Nanobody mutants against macrophage migration inhibitory factor (MIF) from Clostridia, and how each change plays out at the interface

Target, macrophage migration inhibitory factor (MIF) from Clostridia: MPYIQISMSEKLDDKKIESLKAMLGEKIALLPGKSEAVLMIQIDDGKTMFFAGEAGKCAMVQVHLYKESPKEAKALFSSEVLKSLSEMADLPIDRIFLNFAEHSEWATRGSLK
Starting nanobody: EVQLVESGGGLVQAGGSLRLFCAASGFTLSNDNVAWLRQAPGKRREWVALINEGGRKFYADSVKDRFTISRDNAKNTVSLQMNSLKPEDTAIYFCARFKEGENALWGQGTQVTVSS

Backbone model:
Amino acid sequence: MPYIQISMSEKLDDKKIESLKAMLGEKIALLPGKSEAVLMIQIDDGKTMFFAGEAGKCAMVQVHLYKESPKEAKALFSSEVLKSLSEMADLPIDRIFLNFAEHSEWATRGSLK
Amino acid sequence: EVQLVESGGGLVQAGGSLRLFCAASGFTLSNDNVAWLRQAPGKRREWVALINEGGRKFYADSVKDRFTISRDNAKNTVSLQMNSLKPEDTAIYFCARFKEGENALWGQGTQVTVSS
Repeated sequence: MPYIQISMSEKLDDKKIESLKAMLGEKIALLPGKSEAVLMIQIDDGKTMFFAGEAGKCAMVQVHLYKESPKEAKALFSSEVLKSLSEMADLPIDRIFLNFAEHSEWATRGSLK
Repeated sequence: EVQLVESGGGLVQAGGSLRLFCAASGFTLSNDNVAWLRQAPGKRREWVALINEGGRKFYADSVKDRFTISRDNAKNTVSLQMNSLKPEDTAIYFCARFKEGENALWGQGTQVTVSS
């Protein structure tokens, strides 16, 4: 059950938001046991954000996973998502970051798994 | 003992083709994510292609339209067809199995050399 939250300083139009959602839905399948069918996405654009003391032109991607994925699969996913986000949102690659939080416990369908 | 073994590497001229095989022993690959990665001398290991649990295929941009990953469940193998080979494709090619909650399982690698 993956949950991805993206915070971005720049505002994106609806067409770009849909493209970003579609890209994440495609790329999540690079991780074993993950698919778009169980993916939740939250996109927070147009946010007041600073990196290295400078405002704007930045983004943070938080990827929450149930159970651990192999490091190499996470590295592949990260590279693909960061490249696509940089291109789609016209953001400098060195101002976009991504982290993983892997959880041993996840509640779904009203109960703990 | 579980292991992956790569085969099919060799020397080929630019423009040629090779087919690599990744065979599993001691376990079944049928629902595992399997990737091909490569490492050229002095370079970091890079991904090449992946076939996921559902049979969906992914490729690095550098090999898209030239390489094809396939799974043969009857033979318990994953293969990589490499066409239109270039000198920059020269590397040791590794297959790896990725499974949720487990460390990656790696093969020993097979050398591919593309001469100009």

The structures here are computed, and the shifts in binding are a model's predictions; nobody has measured them.

The first mutant changes glutamate 53 to glutamine in CDR2. In the starting design, Glu53 rests against the target's Pro32, and its side chain hydrogen-bonds to the backbone of the target's Gly33. The change is predicted to be harmful, by a large margin, so the starting design remains the incumbent. The model doesn't settle on a trustworthy placement for Gln53, which leaves no new contacts to read. Glutamine is about the same size and can still hydrogen-bond, so the lost negative charge is the likeliest culprit.

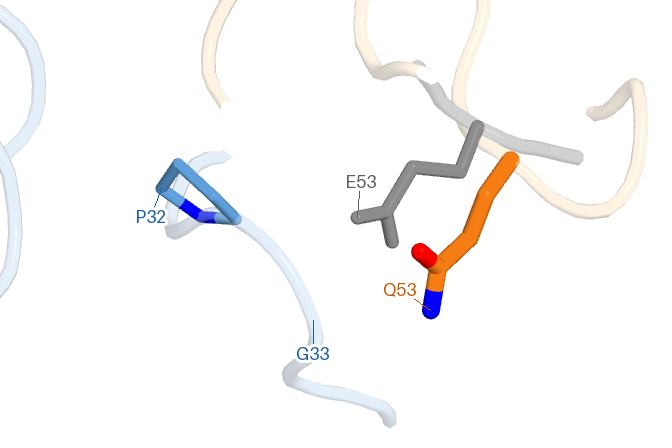
Glutamate 53 to glutamine, with the old side chain in gray, the new one in orange, and the target's Pro32 and Gly33 in blue. Here and below, any dashes link polar atoms that lie close in one sampled model; the text counts only contacts that most of the models share.

The next mutant moves to CDR3, changing glycine 101 to valine. Gly101 has no side chain to offer, but its backbone hydrogen-bonds with the backbone of the target's Glu68. Valine at this position is expected to hurt, clearly though not drastically, and the incumbent stands. Again the new residue has no reliable modelled position. Valine still has a backbone that could hydrogen-bond, so the probable problem is the added bulk where the two chains run close together.

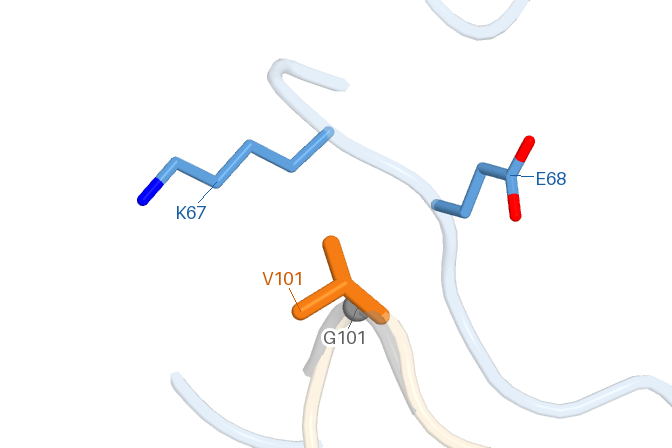
Glycine 101 to valine, shown with the target's Lys67 and Glu68.

Phenylalanine 98 to isoleucine is also a CDR3 change. Phe98 lies against three target residues: Pro70, Glu72 and Ala73. The calculation strongly disfavors this mutant, and Phe98 stays. Ile98 can't be placed with confidence, so the contacts give no direct explanation. Isoleucine is just as greasy as phenylalanine but smaller and without a ring, which suggests that being hydrophobic isn't enough here.

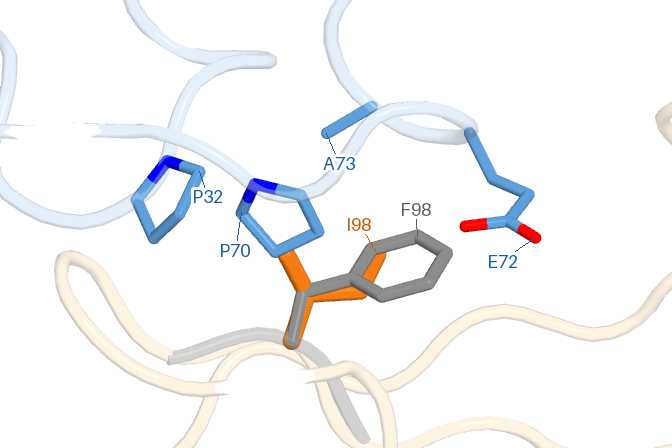
Phenylalanine 98 to isoleucine, the variant laid onto the earlier design's pose, with the target's Pro32, Pro70, Glu72 and Ala73.

In CDR1, the next mutant changes asparagine 33 to tyrosine. Asn33 is a small polar residue that contacts only the target's Pro32. This mutant is expected to be a stronger binder than the incumbent, and it takes over that role. Tyr33 keeps the contact with Pro32, adds packing on the target's Leu30, and its side chain hydrogen-bonds to the backbone of Leu30. Phe98 gives up its contact with the target's Ala73 along the way. A likely reason for the gain is that tyrosine brings both a broad ring for the apolar surface and a polar group for the backbone.

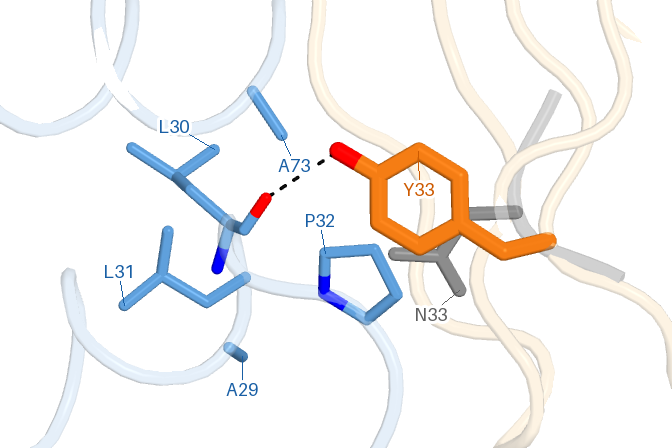
Asparagine 33 to tyrosine, with the target's Ala29, Leu30, Leu31, Pro32 and Ala73.

With Tyr33 in place, alanine 104 in CDR3 is changed to proline. Ala104 makes no lasting contact with the target. The proline mutant outperforms the incumbent in silico and replaces it. Pro104 makes only light contact with the target's Pro70 and Glu72, which seems thin support for the improvement. Proline is also more rigid than alanine, so a steadier loop may contribute, but the contacts can't show that.

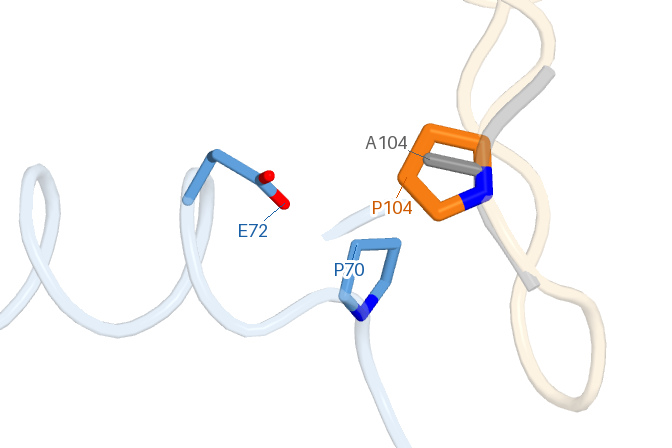
Alanine 104 to proline, with the target's Pro70 and Glu72.

A double mutant comes next: tyrosine 33 to arginine, and arginine 56 to alanine in CDR2. Tyr33 has the Leu30 and Pro32 contacts just described, while Arg56 loosely touches the target's Gly25, Glu26 and Ala29. The pair is predicted to be harmful, and severely so; both changes are dropped. Neither new side chain has a dependable position, and with two changes at once the damage can't be assigned to either. One plausible factor is that arginine puts a charge where tyrosine had a ring against apolar residues.

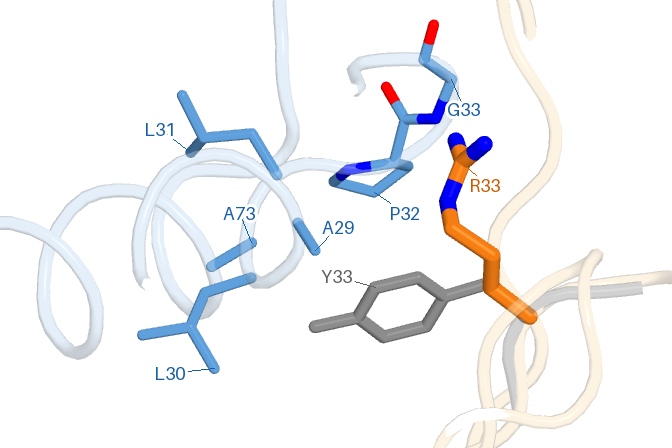
Tyrosine 33 to arginine, the variant laid onto the earlier design's pose, with the target's Ala29, Leu30, Leu31, Pro32, Gly33 and Ala73.

Another double mutant changes aspartate 32 to serine in CDR1 and arginine 56 to valine. Asp32 has no steady contact with the target, and Arg56 has only its loose ones. Together these changes are favored by the calculation, and both are carried forward in a new incumbent. Ser32 is as uninvolved as Asp32 was, but Val56 now packs on the target's Ala29. Phe58 shifts too, leaving Ala29 and gaining the target's Leu76 and Glu80. A compact apolar side chain plausibly suits Ala29 better than a long charged one, although the share owed to Ser32 is unknown.

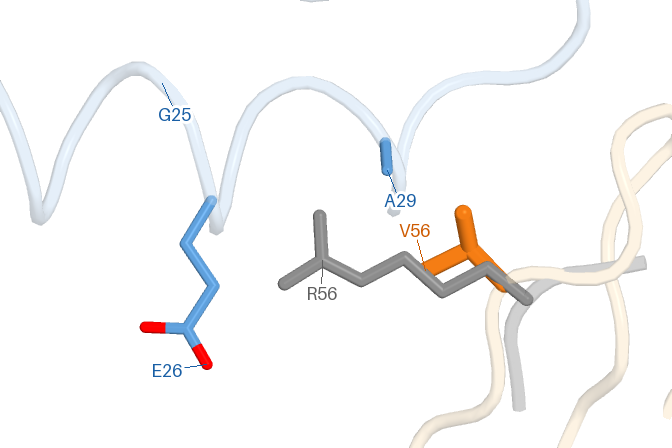
Arginine 56 to valine, with the target's Gly25, Glu26 and Ala29.

The following mutant changes tyrosine 33 to phenylalanine and valine 56 to glycine. In the incumbent, Tyr33 packs on the target's Leu30, Leu31 and Pro32 and hydrogen-bonds to Leu30's backbone, while Val56 covers Ala29. This pair is expected to be a weaker binder, by a clear margin, and the incumbent is kept. Phe33 still packs on Leu30 and Pro32 but has no hydroxyl, so the hydrogen bond is gone. Gly56 touches nothing steadily, and Asn52 loses its side-chain hydrogen bond to the backbone of Ala29. Both changes remove something, and the model doesn't say which matters more.

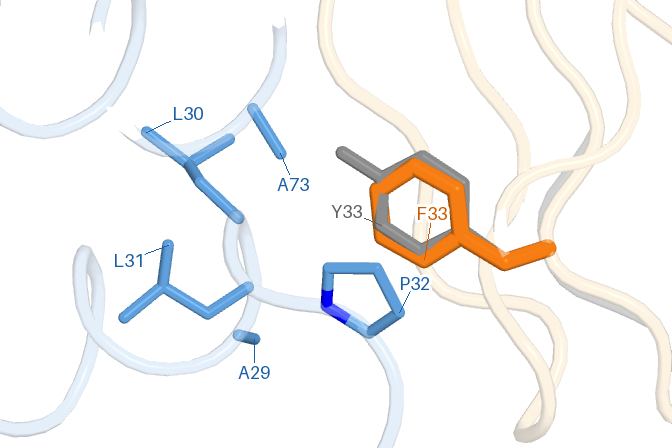
Tyrosine 33 to phenylalanine, with the target's Ala29, Leu30, Leu31, Pro32 and Ala73.

Leucine 50 to alanine trims a CDR2 side chain that makes only glancing contact with the target's Leu30 and Leu76. It underperforms the incumbent in silico, and badly, so Leu50 stays. Ala50 reaches nothing on the target. Around it, Asn52 loses its hydrogen bond to Ala29's backbone, Val56 loses Ala29, and Phe58 trades Leu76 for Ala29. Leucine's size probably helps its neighbours stay in place, more than its own light contacts would suggest.

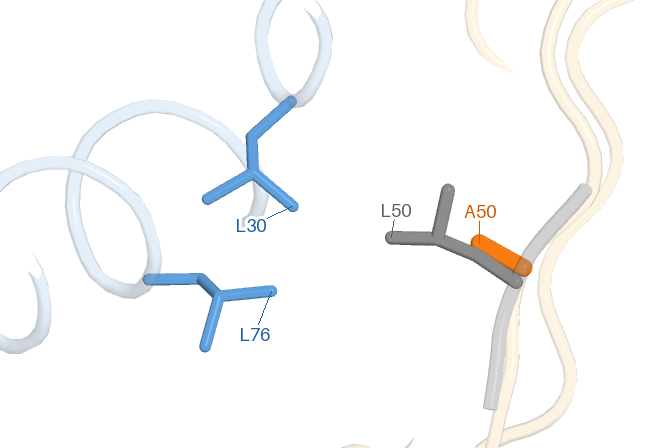
Leucine 50 to alanine, with the target's Leu30 and Leu76.

Back at position 33, tyrosine is changed to aspartate, which puts the hydrogen bond to Leu30 and the packing on Leu30, Leu31 and Pro32 at stake. The calculation disfavors this by a wide margin, and Tyr33 remains. Asp33 has no trustworthy placement. A small, negatively charged side chain is a poor match for such an apolar patch, which is the likely reason.

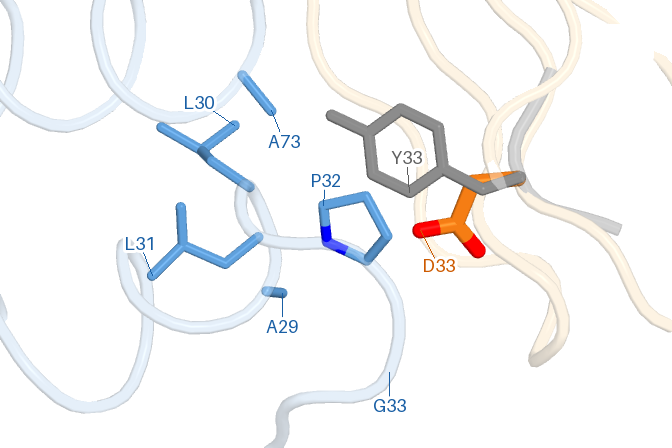
Tyrosine 33 to aspartate, the variant laid onto the earlier design's pose, with the target's Ala29, Leu30, Leu31, Pro32, Gly33 and Ala73.

Two CDR3 changes come together in the next mutant: phenylalanine 98 to tyrosine and proline 104 to histidine. Phe98 packs on the target's Pro70 and Glu72, and Pro104 lightly touches the same two. The double mutant is expected to hurt a great deal, and neither change is kept. Tyr98 packs on Pro32 and Pro70 but loses Glu72, while His104 packs on Pro70. Elsewhere, Val56 leaves Ala29, Phe58 swaps Leu76 and Glu80 for Ala29, and the nanobody's Asp61 ends up near the target's Glu80, two negative charges together. The added polarity may disturb the fit, but the two changes can't be separated.

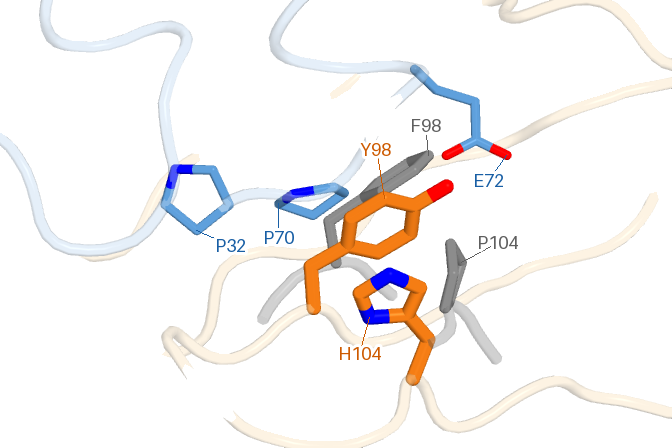
Phenylalanine 98 to tyrosine and proline 104 to histidine, with the target's Pro32, Pro70 and Glu72.

Tyrosine 33 to histidine tests a smaller, more polar ring against the same Leu30, Leu31 and Pro32 contacts. It is predicted to be strongly harmful, and the incumbent holds. Surprisingly, His33 keeps every one of those contacts, hydrogen bond included. The losses lie elsewhere: Trp47 gives up both its packing on the target's Glu72 and its hydrogen bond to that residue's backbone, and Asn52 loses Ala29's backbone. The local contacts don't explain the result; histidine's smaller size and greater polarity are only a tentative reason.

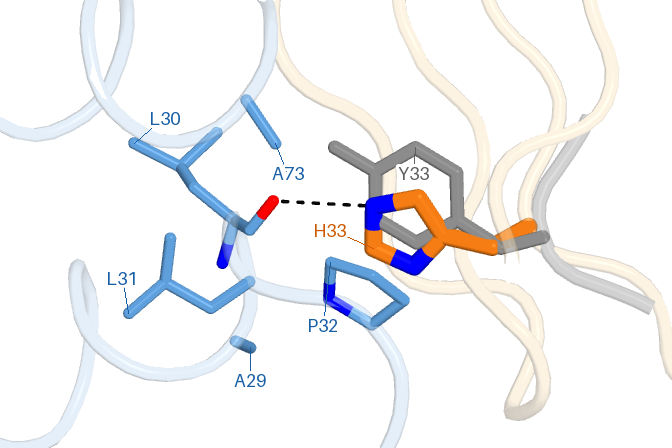
Tyrosine 33 to histidine, with the target's Ala29, Leu30, Leu31, Pro32 and Ala73.

Phenylalanine 58 to leucine alters a CDR2 residue that packs on the target's Leu30, Leu76 and Glu80. The mutant is expected to be a much weaker binder, and Phe58 is retained. Leu58 keeps Leu30 but turns to Glu26 and Ala29, abandoning Leu76 and Glu80. Trp47 and Leu50 both gain Leu30, yet Trp47 loses Glu72 and Asn52 loses its hydrogen bond. Leucine, smaller and without a ring, probably can't fill the space phenylalanine does.

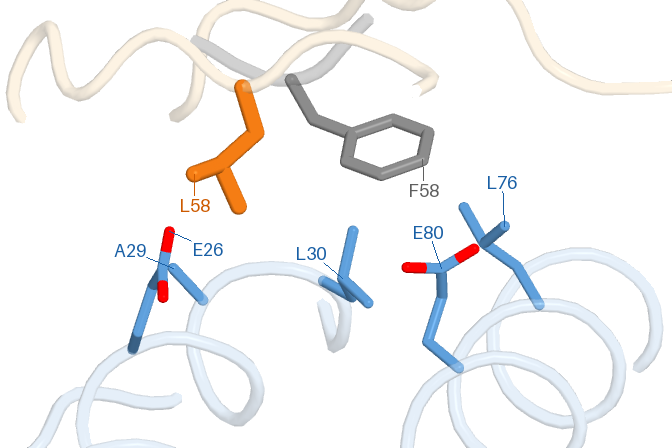
Phenylalanine 58 to leucine, with the target's Glu26, Ala29, Leu30, Leu76 and Glu80.

Phenylalanine 98 to glutamine replaces the ring on Pro70 and Glu72 with a polar chain. In silico it falls far short of the incumbent, which is unchanged. Gln98 holds on to Pro70 only, Trp47 loses its contacts with Glu72, and Val56 loses Ala29. Swapping an apolar ring for a polar amide likely weakens the packing on Pro70.

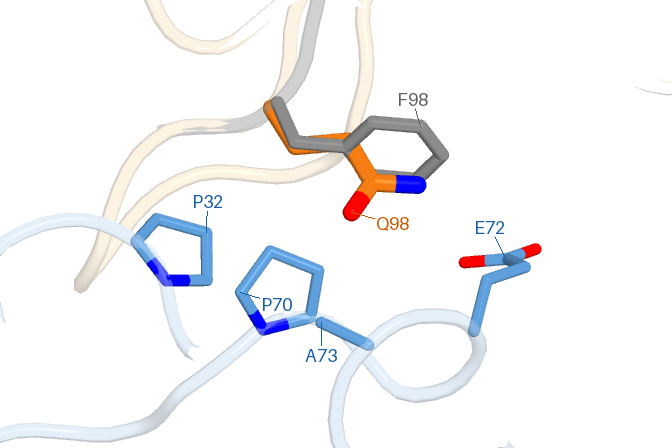
Phenylalanine 98 to glutamine, with the target's Pro32, Pro70, Glu72 and Ala73.

The next mutant combines phenylalanine 98 to leucine with proline 104 to alanine, the latter restoring the starting residue. The same Pro70 and Glu72 contacts are involved. The pair is disfavored by the calculation, plainly but not hugely, and is not adopted. Leu98 packs on Pro70 alone, Ala104 grazes only Glu72, and Val56 again loses Ala29. Less bulk at both positions fits the result, without showing how the cost divides.

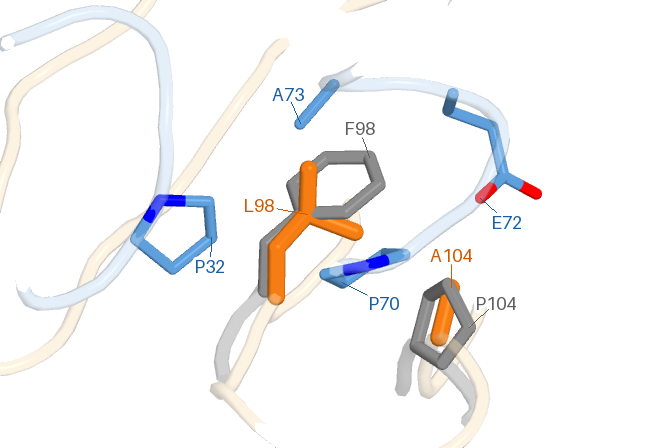
Phenylalanine 98 to leucine and proline 104 to alanine, with the target's Pro32, Pro70, Glu72 and Ala73.

Lysine 99 to isoleucine is paired with proline 104 to aspartate. Lys99 brushes the target's Pro32 and Pro70, and Pro104 brushes Pro70 and Glu72. The pair is predicted to be very harmful, and the incumbent survives. Ile99 touches only Pro32, Asp104 only Pro70, and Val56 loses Ala29. Both changes make the loop more negative near the target's Glu72, which may be unfavorable, though their effects can't be told apart.

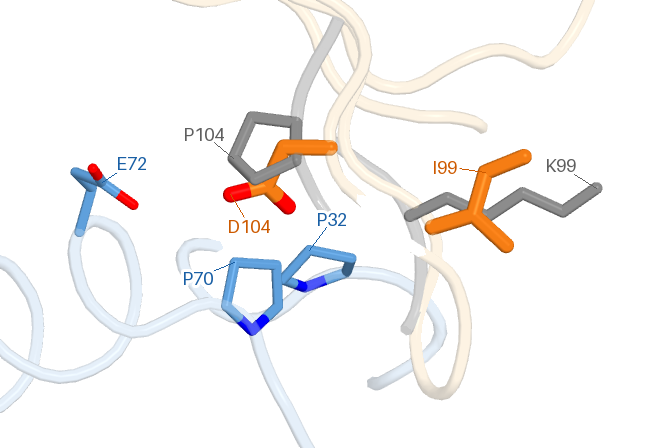
Proline 104 to aspartate and lysine 99 to isoleucine, with the target's Pro32, Pro70 and Glu72.

The best design overall is therefore the incumbent carrying Ser32, Tyr33, Val56 and Pro104, and it is predicted to be a far stronger binder than the starting nanobody.

Best design: EVQLVESGGGLVQAGGSLRLFCAASGFTLSNSYVAWLRQAPGKRREWVALINEGGVKFYADSVKDRFTISRDNAKNTVSLQMNSLKPEDTAIYFCARFKEGENPLWGQGTQVTVSS

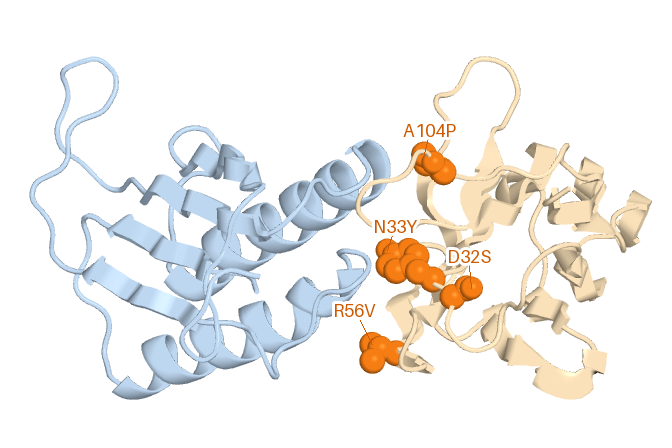
The whole final complex, with the target in pale blue, the nanobody in pale orange, and the side chains that differ from the start as orange spheres.

What do the predictions favor against this target? Mostly, aromatic side chains on its apolar patches, with a few well-placed polar contacts around them. At position 33, tyrosine is the best residue tried, against the target's Leu30, Leu31 and Pro32; asparagine, aspartate and histidine each do worse, and arginine and phenylalanine also fail, though only alongside a second change. Position 98 wants phenylalanine against Pro70 and Glu72: isoleucine and glutamine fail alone, and tyrosine and leucine fail in pairs. Position 58 prefers phenylalanine to leucine, and position 50 needs more bulk than alanine. At 56, valine on Ala29 looks suitable, but it arrived with Ser32, so its own value is uncertain. Proline at 104 beats alanine; histidine and aspartate there appear only in losing pairs. Keep the negative charge of Glu53 beside Gly33, and keep Gly101 free of a side chain where it meets Glu68. The pairings of Asp61 with the target's Lys83 and of Glu100 with its Lys34 match opposite charges and look worth preserving, as do the contacts of Trp47, Asn52 and Trp106, but no mutant tests any of these directly. Above all, avoid charge at position 33 and shrinking the side chains at 50, 58 and 98.